An asparagine near the end of a helix, flanked by glutamates, lies at the middle of this site on a bacterial addiction module toxin of the HicA family. The binder is an antibody Fv whose heavy chain (HC) and light chain (LC) are each numbered sequentially. Residues without a chain label are the target's. All structures and effects on binding here come from calculation, not experiment.

Target: MKFRQVIEILNEYNITFLRNGKGSHKIYEGTHSGRTWMVVLSYDQLGDDAPKGTLDSIKRQSGIPKRRFRQ

Starting design: VH: QVQLVESGPEMRKPGESLKISCKTSGYSFSSSQIAWVRQLPGKGLQWMGIISPKGINKRYHPSVQGHVTMSTDSSLTTAYLQWSSLKASDTGIYYCARGDVLSQLRGFFDSWGQGTLVTVSS VL: DIQLTQSPDSLAVSLGERATINCKSSQSLSLKGSDDNALAWYQHKSGQPPKLLFFWASKRYSGVSDRFSGSGSGTDFTLTIDNLQAEDVALYYCQHRSSDLWNFGQGTKLEIK

Predicted structure:
Amino acid sequence: MKFRQVIEILNEYNITFLRNGKGSHKIYEGTHSGRTWMVVLSYDQLGDDAPKGTLDSIKRQSGIPKRRFRQ
Amino acid sequence: QVQLVESGPEMRKPGESLKISCKTSGYSFSSSQIAWVRQLPGKGLQWMGIISPKGINKRYHPSVQGHVTMSTDSSLTTAYLQWSSLKASDTGIYYCARGDVLSQLRGFFDSWGQGTLVTVSS
Amino acid sequence: DIQLTQSPDSLAVSLGERATINCKSSQSLSLKGSDDNALAWYQHKSGQPPKLLFFWASKRYSGVSDRFSGSGSGTDFTLTIDNLQAEDVALYYCQHRSSDLWNFGQGTKLEIK
């Protein structure tokens, strides 16, 4: 799954860019399901593949149903 | 080319319903959010709200919450704004705008519809 | 919620001169842990949709003339138009996105003197 697709999924759940973090980290934040979520992304290009471990972390950080990342 | 094309001018009486549309093209519908921004007579621009591409999340400005409904149809790449009961004070120009979330713009409104004139009078 | 107050409400500037428009926010628009400020500038000409000029306070949008500049941080922001041209006659708005509501300033009307 490309980082472009990850960002589009986050956008569906109101999680959008908030700020830059330490180093090359990009902080995404938003509210859904009655809770505020914060997701840390690190990528060079939107066309890069998100590693499996990174995707697993994004699923946990975002509170988005895991099945959404399979579609 | 990114385009937002709004439905044409509307004339209505108070109490009537209305649904206006914003057809998008030239980009992935999932890569942005759609905002509605209005200009009432003699007033400046007013942000009315913002909606995610699948309509999962919406935020309304308190001044229009409960009075308007935003929605989307992802298969038609279209956003909608609707009233169940118009007021004369709804007369104005209604813009849709997109905020691209993939670029360095990070959701600032880079593309706008041409505006829909809504006139509500007896 | 965050309020944006522009000054002046209107101004008239001679062709070729500099126009300066200020935007003040009721709260800091600086993002935590960043130099970024969550503010944009728009130009709105009669009969046209609004046009993005600057985002993140000072980043010029594609196709915007070098005569325009955006600056400021925290609560105080400035849009400057050098060598004013007739086509610059418009309403100008600042907008923030640092909270749940993405309010515009009240607008500044720019005219040729």

Initially, HC CDR-H1 meets E8 and that asparagine, N11. CDR-H2 covers E12, Y13 and N14, while CDR-H3 reaches R4, I7, N11, F17 and L46. The backbone of LC K32 hydrogen-bonds to R19. Each mutant is built from and compared with the reference, the best design so far.

Following the replacement HC S52T in CDR-H2, predicted affinity increases greatly. Serine only rests against E12, whereas threonine also hydrogen-bonds to it, and HC V101 picks up T16. The added methyl probably helps orient the hydroxyl. This mutant becomes the reference.

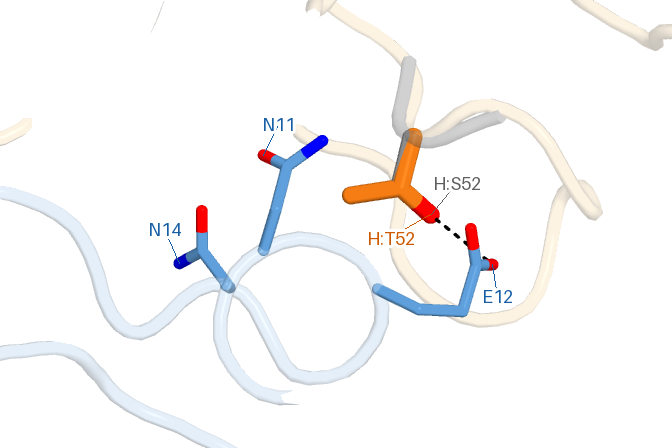
HC S52T beside N11, E12 and N14, with the old side chain gray, the new one orange and target residues blue. These views use one predicted model apiece and draw its polar contacts as dashes; the text goes by what most predictions agree on, which may be fewer bonds.

Carrying HC V101Y and LC W56L, the binder is expected to bind far less readily. In CDR-H3, tyrosine keeps valine's contacts with N11 and T16, adding I7 and a backbone hydrogen bond with F17. However, HC S30 and HC S32 lose their backbone bonds to N11, and leucine in CDR-L2 gives up tryptophan's contact with F17. Either crowding by the tyrosine or loss of the tryptophan could be responsible.

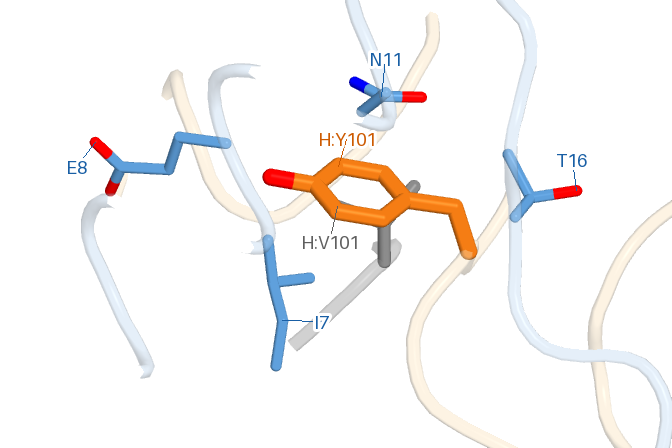
HC V101Y with I7, E8, N11 and T16.

With HC L105P, the modelled hold on the target is essentially unchanged. Neither residue makes a lasting target contact from this CDR-H3 position, and the loop appears to tolerate proline. The reference keeps leucine.

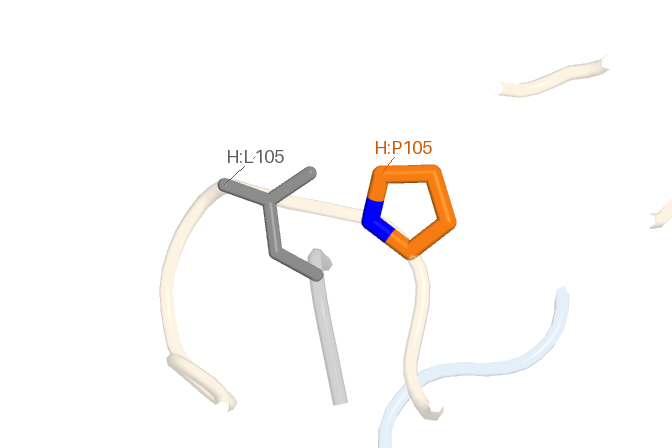
HC L105P, with the old binder laid onto the new pose and no target residue close enough to draw.

Relative to the reference, HC G55N makes a far poorer predicted binder. The glycine in CDR-H2 bonds to E12 through its backbone. Asparagine bonds to N14 instead, and the antibody sits differently on the target. Glycine may permit a turn that is awkward with a side chain.

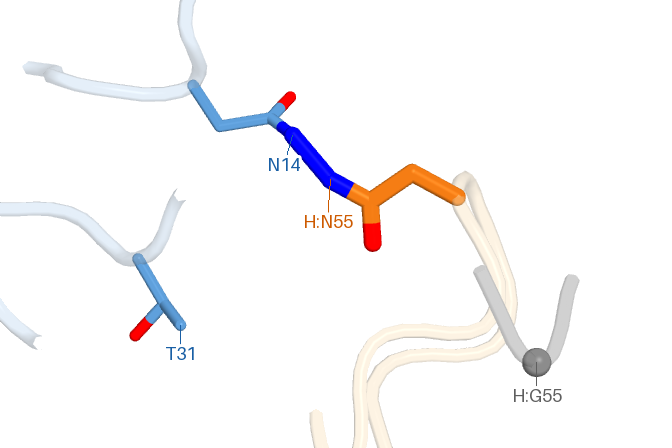
HC G55N with N14 and T31, the old binder laid onto the new pose.

In the HC S31K mutant, the computed interaction is strongly disfavoured. The CDR-H1 serine lies against E8, so lysine might seem a natural partner, but no reliable placement of the antibody emerges. Perhaps the longer chain lacks room or comes too near R4.

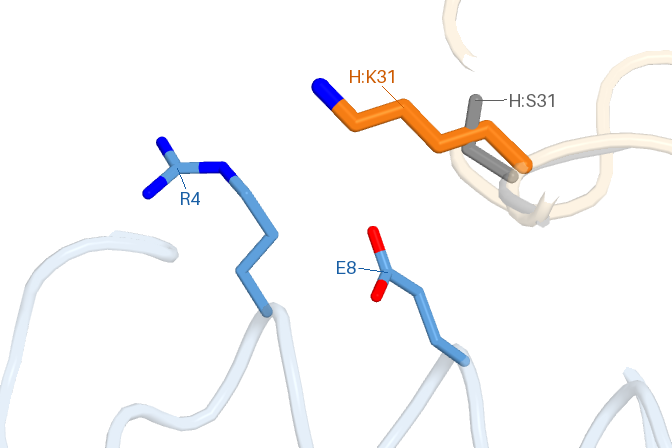
HC S31K with R4 and E8.

The model estimates that HC L102D with HC R106N sharply diminishes binding. The leucine lies against I7 and R4, while the arginine, also in CDR-H3, has no persistent contact in this reference. The mutant's docking is too uncertain to read. Placing a carboxylate against I7 is plausibly costly, but the two replacements cannot be separated.

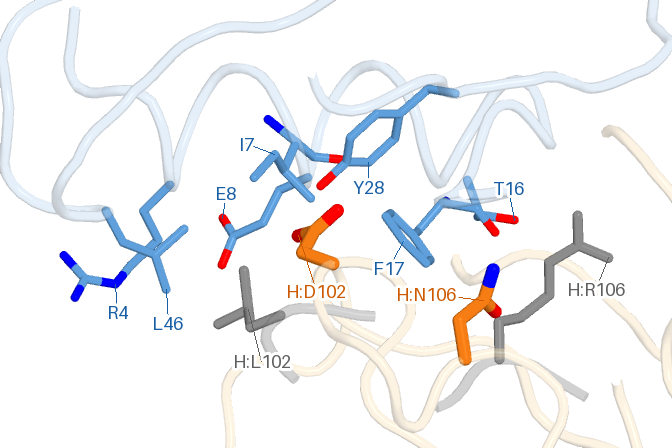
HC L102D and HC R106N laid onto the earlier pose, with R4, I7, E8, T16, F17, Y28 and L46.

After HC T52S and LC K32R, predicted affinity decreases. The CDR-L1 arginine retains the backbone bond to R19 and adds a salt bridge with E29. The serine only grazes N11 and E12, losing threonine's hydrogen bond. Since threonine alone outperformed serine, the reversion is the likelier cause.

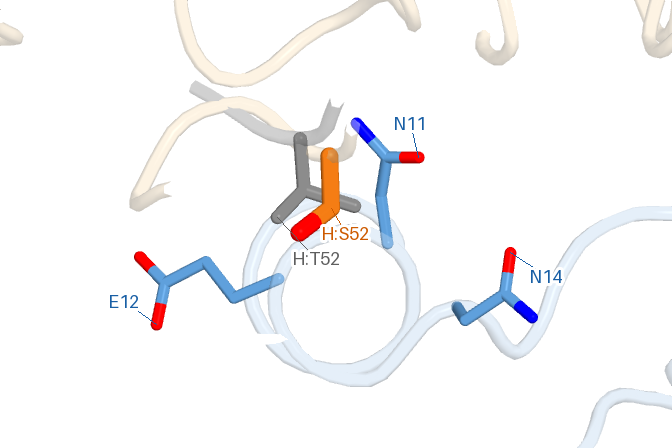
HC T52S with N11, E12 and N14.

Given HC G55H, the binder is predicted to engage the target much less readily. Where glycine bonded to E12, histidine leaves the model without a trustworthy arrangement of the complex. Together with the asparagine result, this suggests the turn is best left without a side chain.

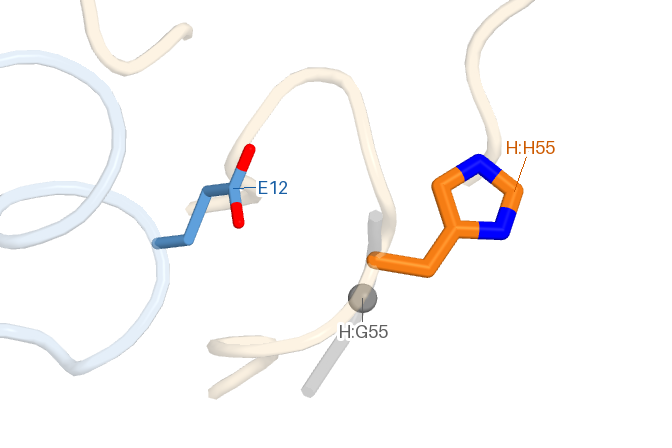
HC G55H beside E12.

With HC S28R and HC L105P, the computed hold tightens. In CDR-H1, serine's hydrogen bond to E8 becomes an arginine salt bridge, and HC S30 also bonds to E8. The proline still has no steady partner and was neutral alone, so the charge pairing probably supplies the gain. Both replacements enter the reference.

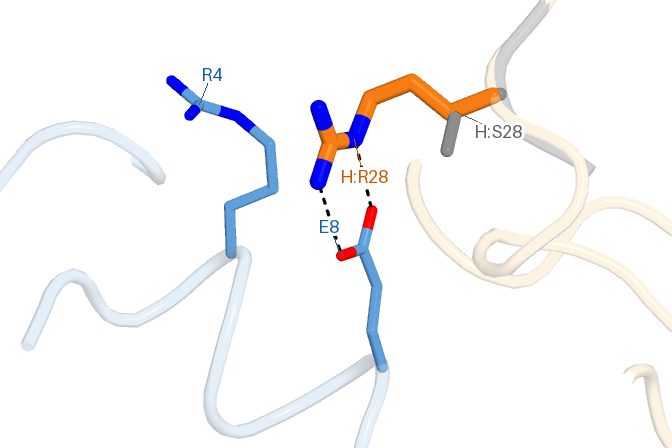
HC S28R with R4 and E8.

Against this reference, HC K54Y with HC V101T gives a much weaker modelled binder. In CDR-H2, tyrosine preserves lysine's contacts with E12 and removes a positive charge near R68. Threonine adds a hydrogen bond to N11 and touches T16. Meanwhile, HC T52 loses its bond to the E12 backbone and HC R106 leaves F17. These shifts neither clearly explain so large a drop nor single out one replacement.

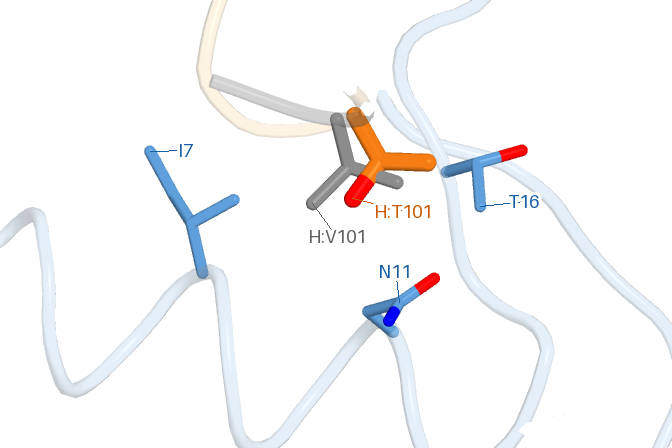
HC V101T with I7, N11 and T16.

Under HC P53F, the predicted interaction is heavily disfavoured. The proline only brushes N11 and E12, and phenylalanine only E12. The larger change is next door, where HC T52, HC K54 and HC G55 lose hydrogen bonds to E12. Proline probably matters by shaping CDR-H2.

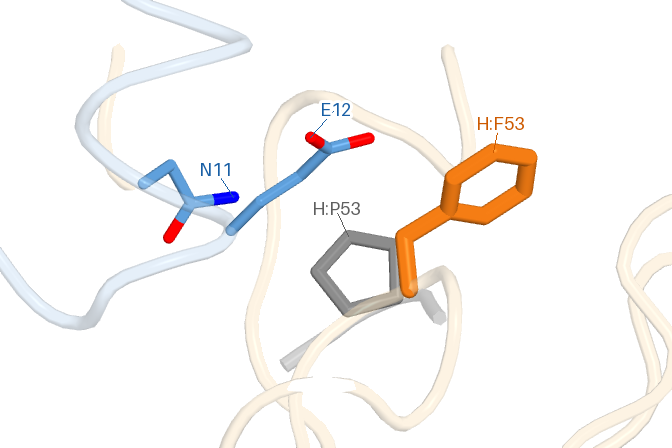
HC P53F with N11 and E12.

By the model's estimate, HC V101N greatly reduces binding. Valine sits against N11, but asparagine finds no stable partner. HC S32 and HC Q33 lose their hydrogen bonds to N11, although HC S31 gains one. A compact nonpolar side chain seems to seat N11 best, consistent with the earlier tyrosine and threonine mutants.

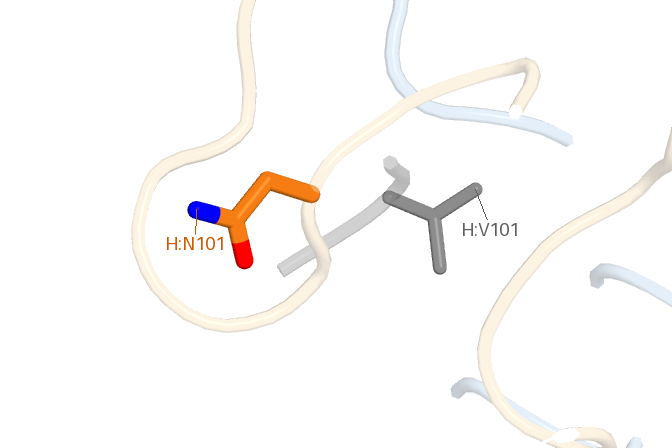
HC V101N, with the old binder laid onto the new pose and no target residue within drawing range.

Following HC P53V, computed affinity falls steeply. Valine makes only marginal contact with E12, and the same neighbouring hydrogen bonds vanish as with phenylalanine, despite a new salt bridge from HC K54 to E12. Valine is close to proline in size, which points to backbone constraint rather than bulk.

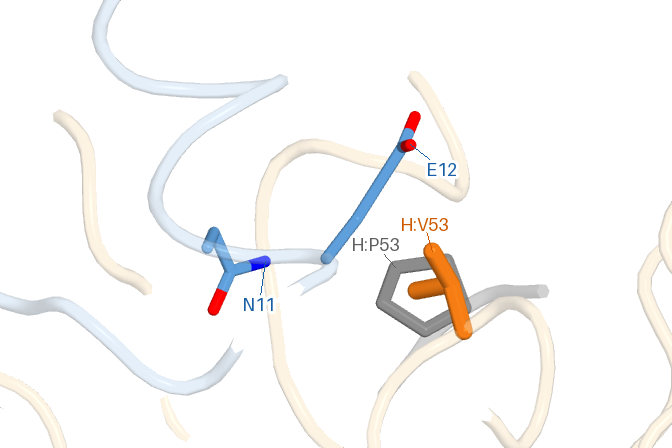
HC P53V with N11 and E12.

Bearing HC R28N, the binder is expected to bind less readily. The salt bridge with E8 becomes a neutral hydrogen bond, and HC S30 loses its own bond to E8. Like the original serine, a short polar residue appears to serve this glutamate less well than arginine.

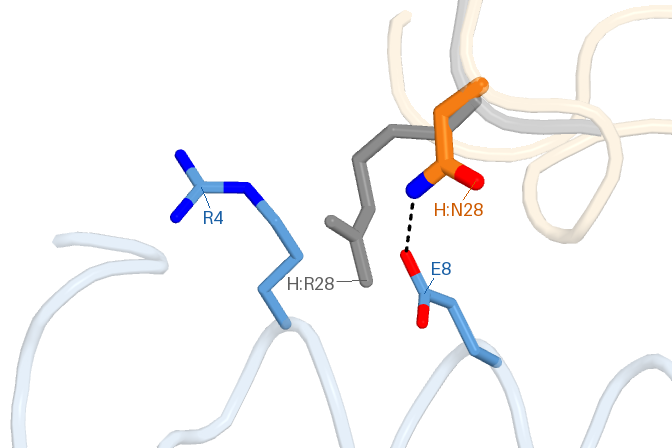
HC R28N with R4 and E8.

With HC N57V, the predicted hold tightens. The CDR-H2 asparagine touches N14 and bonds to the T31 backbone, whereas valine nestles against Y13, N14 and H32. Nonpolar contact with those rings plausibly provides the gain. Hydrogen bonds to E12 from HC T52, HC K54 and HC G55 are lost here too, though HC T52 keeps one to its backbone, so that loss alone cannot explain the proline mutants. This becomes the reference.

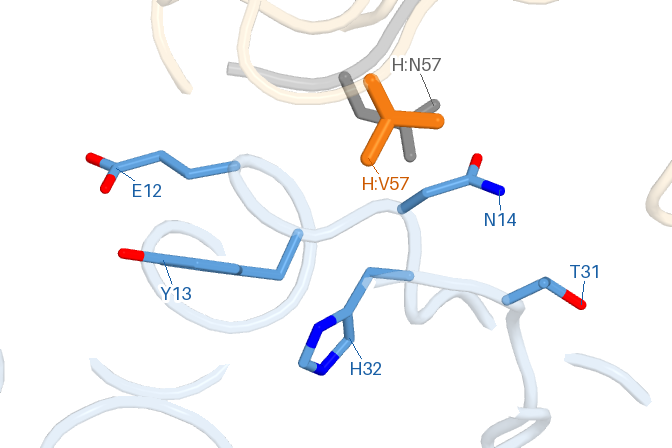
HC N57V with E12, Y13, N14, T31 and H32.

Compared with it, HC Q33K plus HC T52S yields a far poorer binder in the model. The CDR-H1 glutamine hydrogen-bonds to both N11 and N14, but lysine, which can only donate, keeps just N14. Serine retains the bond to the E12 backbone but loses contact with N14, and HC V57 leaves H32. Both replacements may contribute.

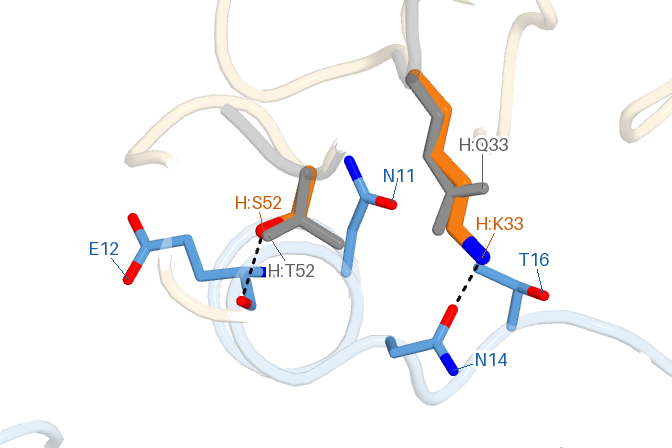
HC Q33K and HC T52S with N11, E12, N14 and T16.

Under HC R28L with LC L31I, the computed interaction is about the same. The HC leucine gives up the salt bridge and scarcely reaches E8. In CDR-L1, isoleucine settles against L18 and R19, where leucine only skimmed L18. A gain there may offset a loss at E8, though neither replacement is tested alone. The reference stands.

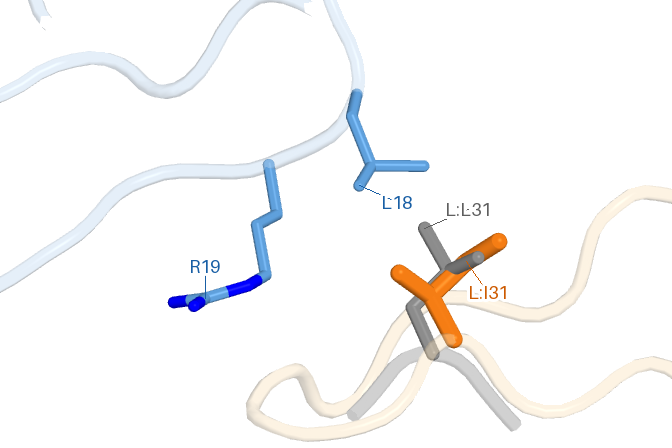
LC L31I with L18 and R19.

The best design overall carries HC S28R, HC S52T, HC N57V and the apparently neutral HC L105P. Its interface is confidently modelled, and it is predicted to bind far better than the start.

Final design: VH: QVQLVESGPEMRKPGESLKISCKTSGYRFSSSQIAWVRQLPGKGLQWMGIITPKGIVKRYHPSVQGHVTMSTDSSLTTAYLQWSSLKASDTGIYYCARGDVLSQPRGFFDSWGQGTLVTVSS VL: DIQLTQSPDSLAVSLGERATINCKSSQSLSLKGSDDNALAWYQHKSGQPPKLLFFWASKRYSGVSDRFSGSGSGTDFTLTIDNLQAEDVALYYCQHRSSDLWNFGQGTKLEIK

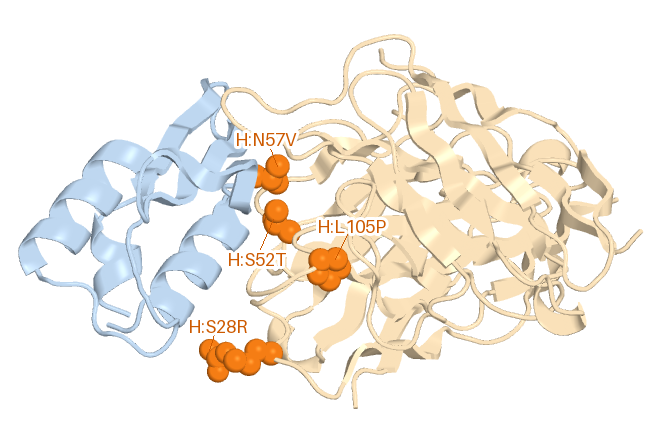
The final complex, target pale blue and binder pale orange, with side chains that differ from the start as orange spheres.

For this target, the predictions favour a close fit along E8 to N14. E8 suits arginine at HC 28, with serine kept at HC 31. N11 is best surrounded by the CDR-H1 backbone, the amide of HC Q33 and a small nonpolar valine at HC 101. E12 suits threonine at HC 52, in a loop that retains HC P53 and HC G55, and the Y13 and H32 patch prefers valine at HC 57. Leucine at HC 102 covers I7 and R4 and seems worth keeping, though it was only replaced as part of a pair. The predictions argue against replacing the CDR-H2 proline or glycine, putting lysine at HC 31, or making HC 101 polar or bulky. An added hydrogen bond or salt bridge is no guarantee of better predicted binding when the fit around it shifts.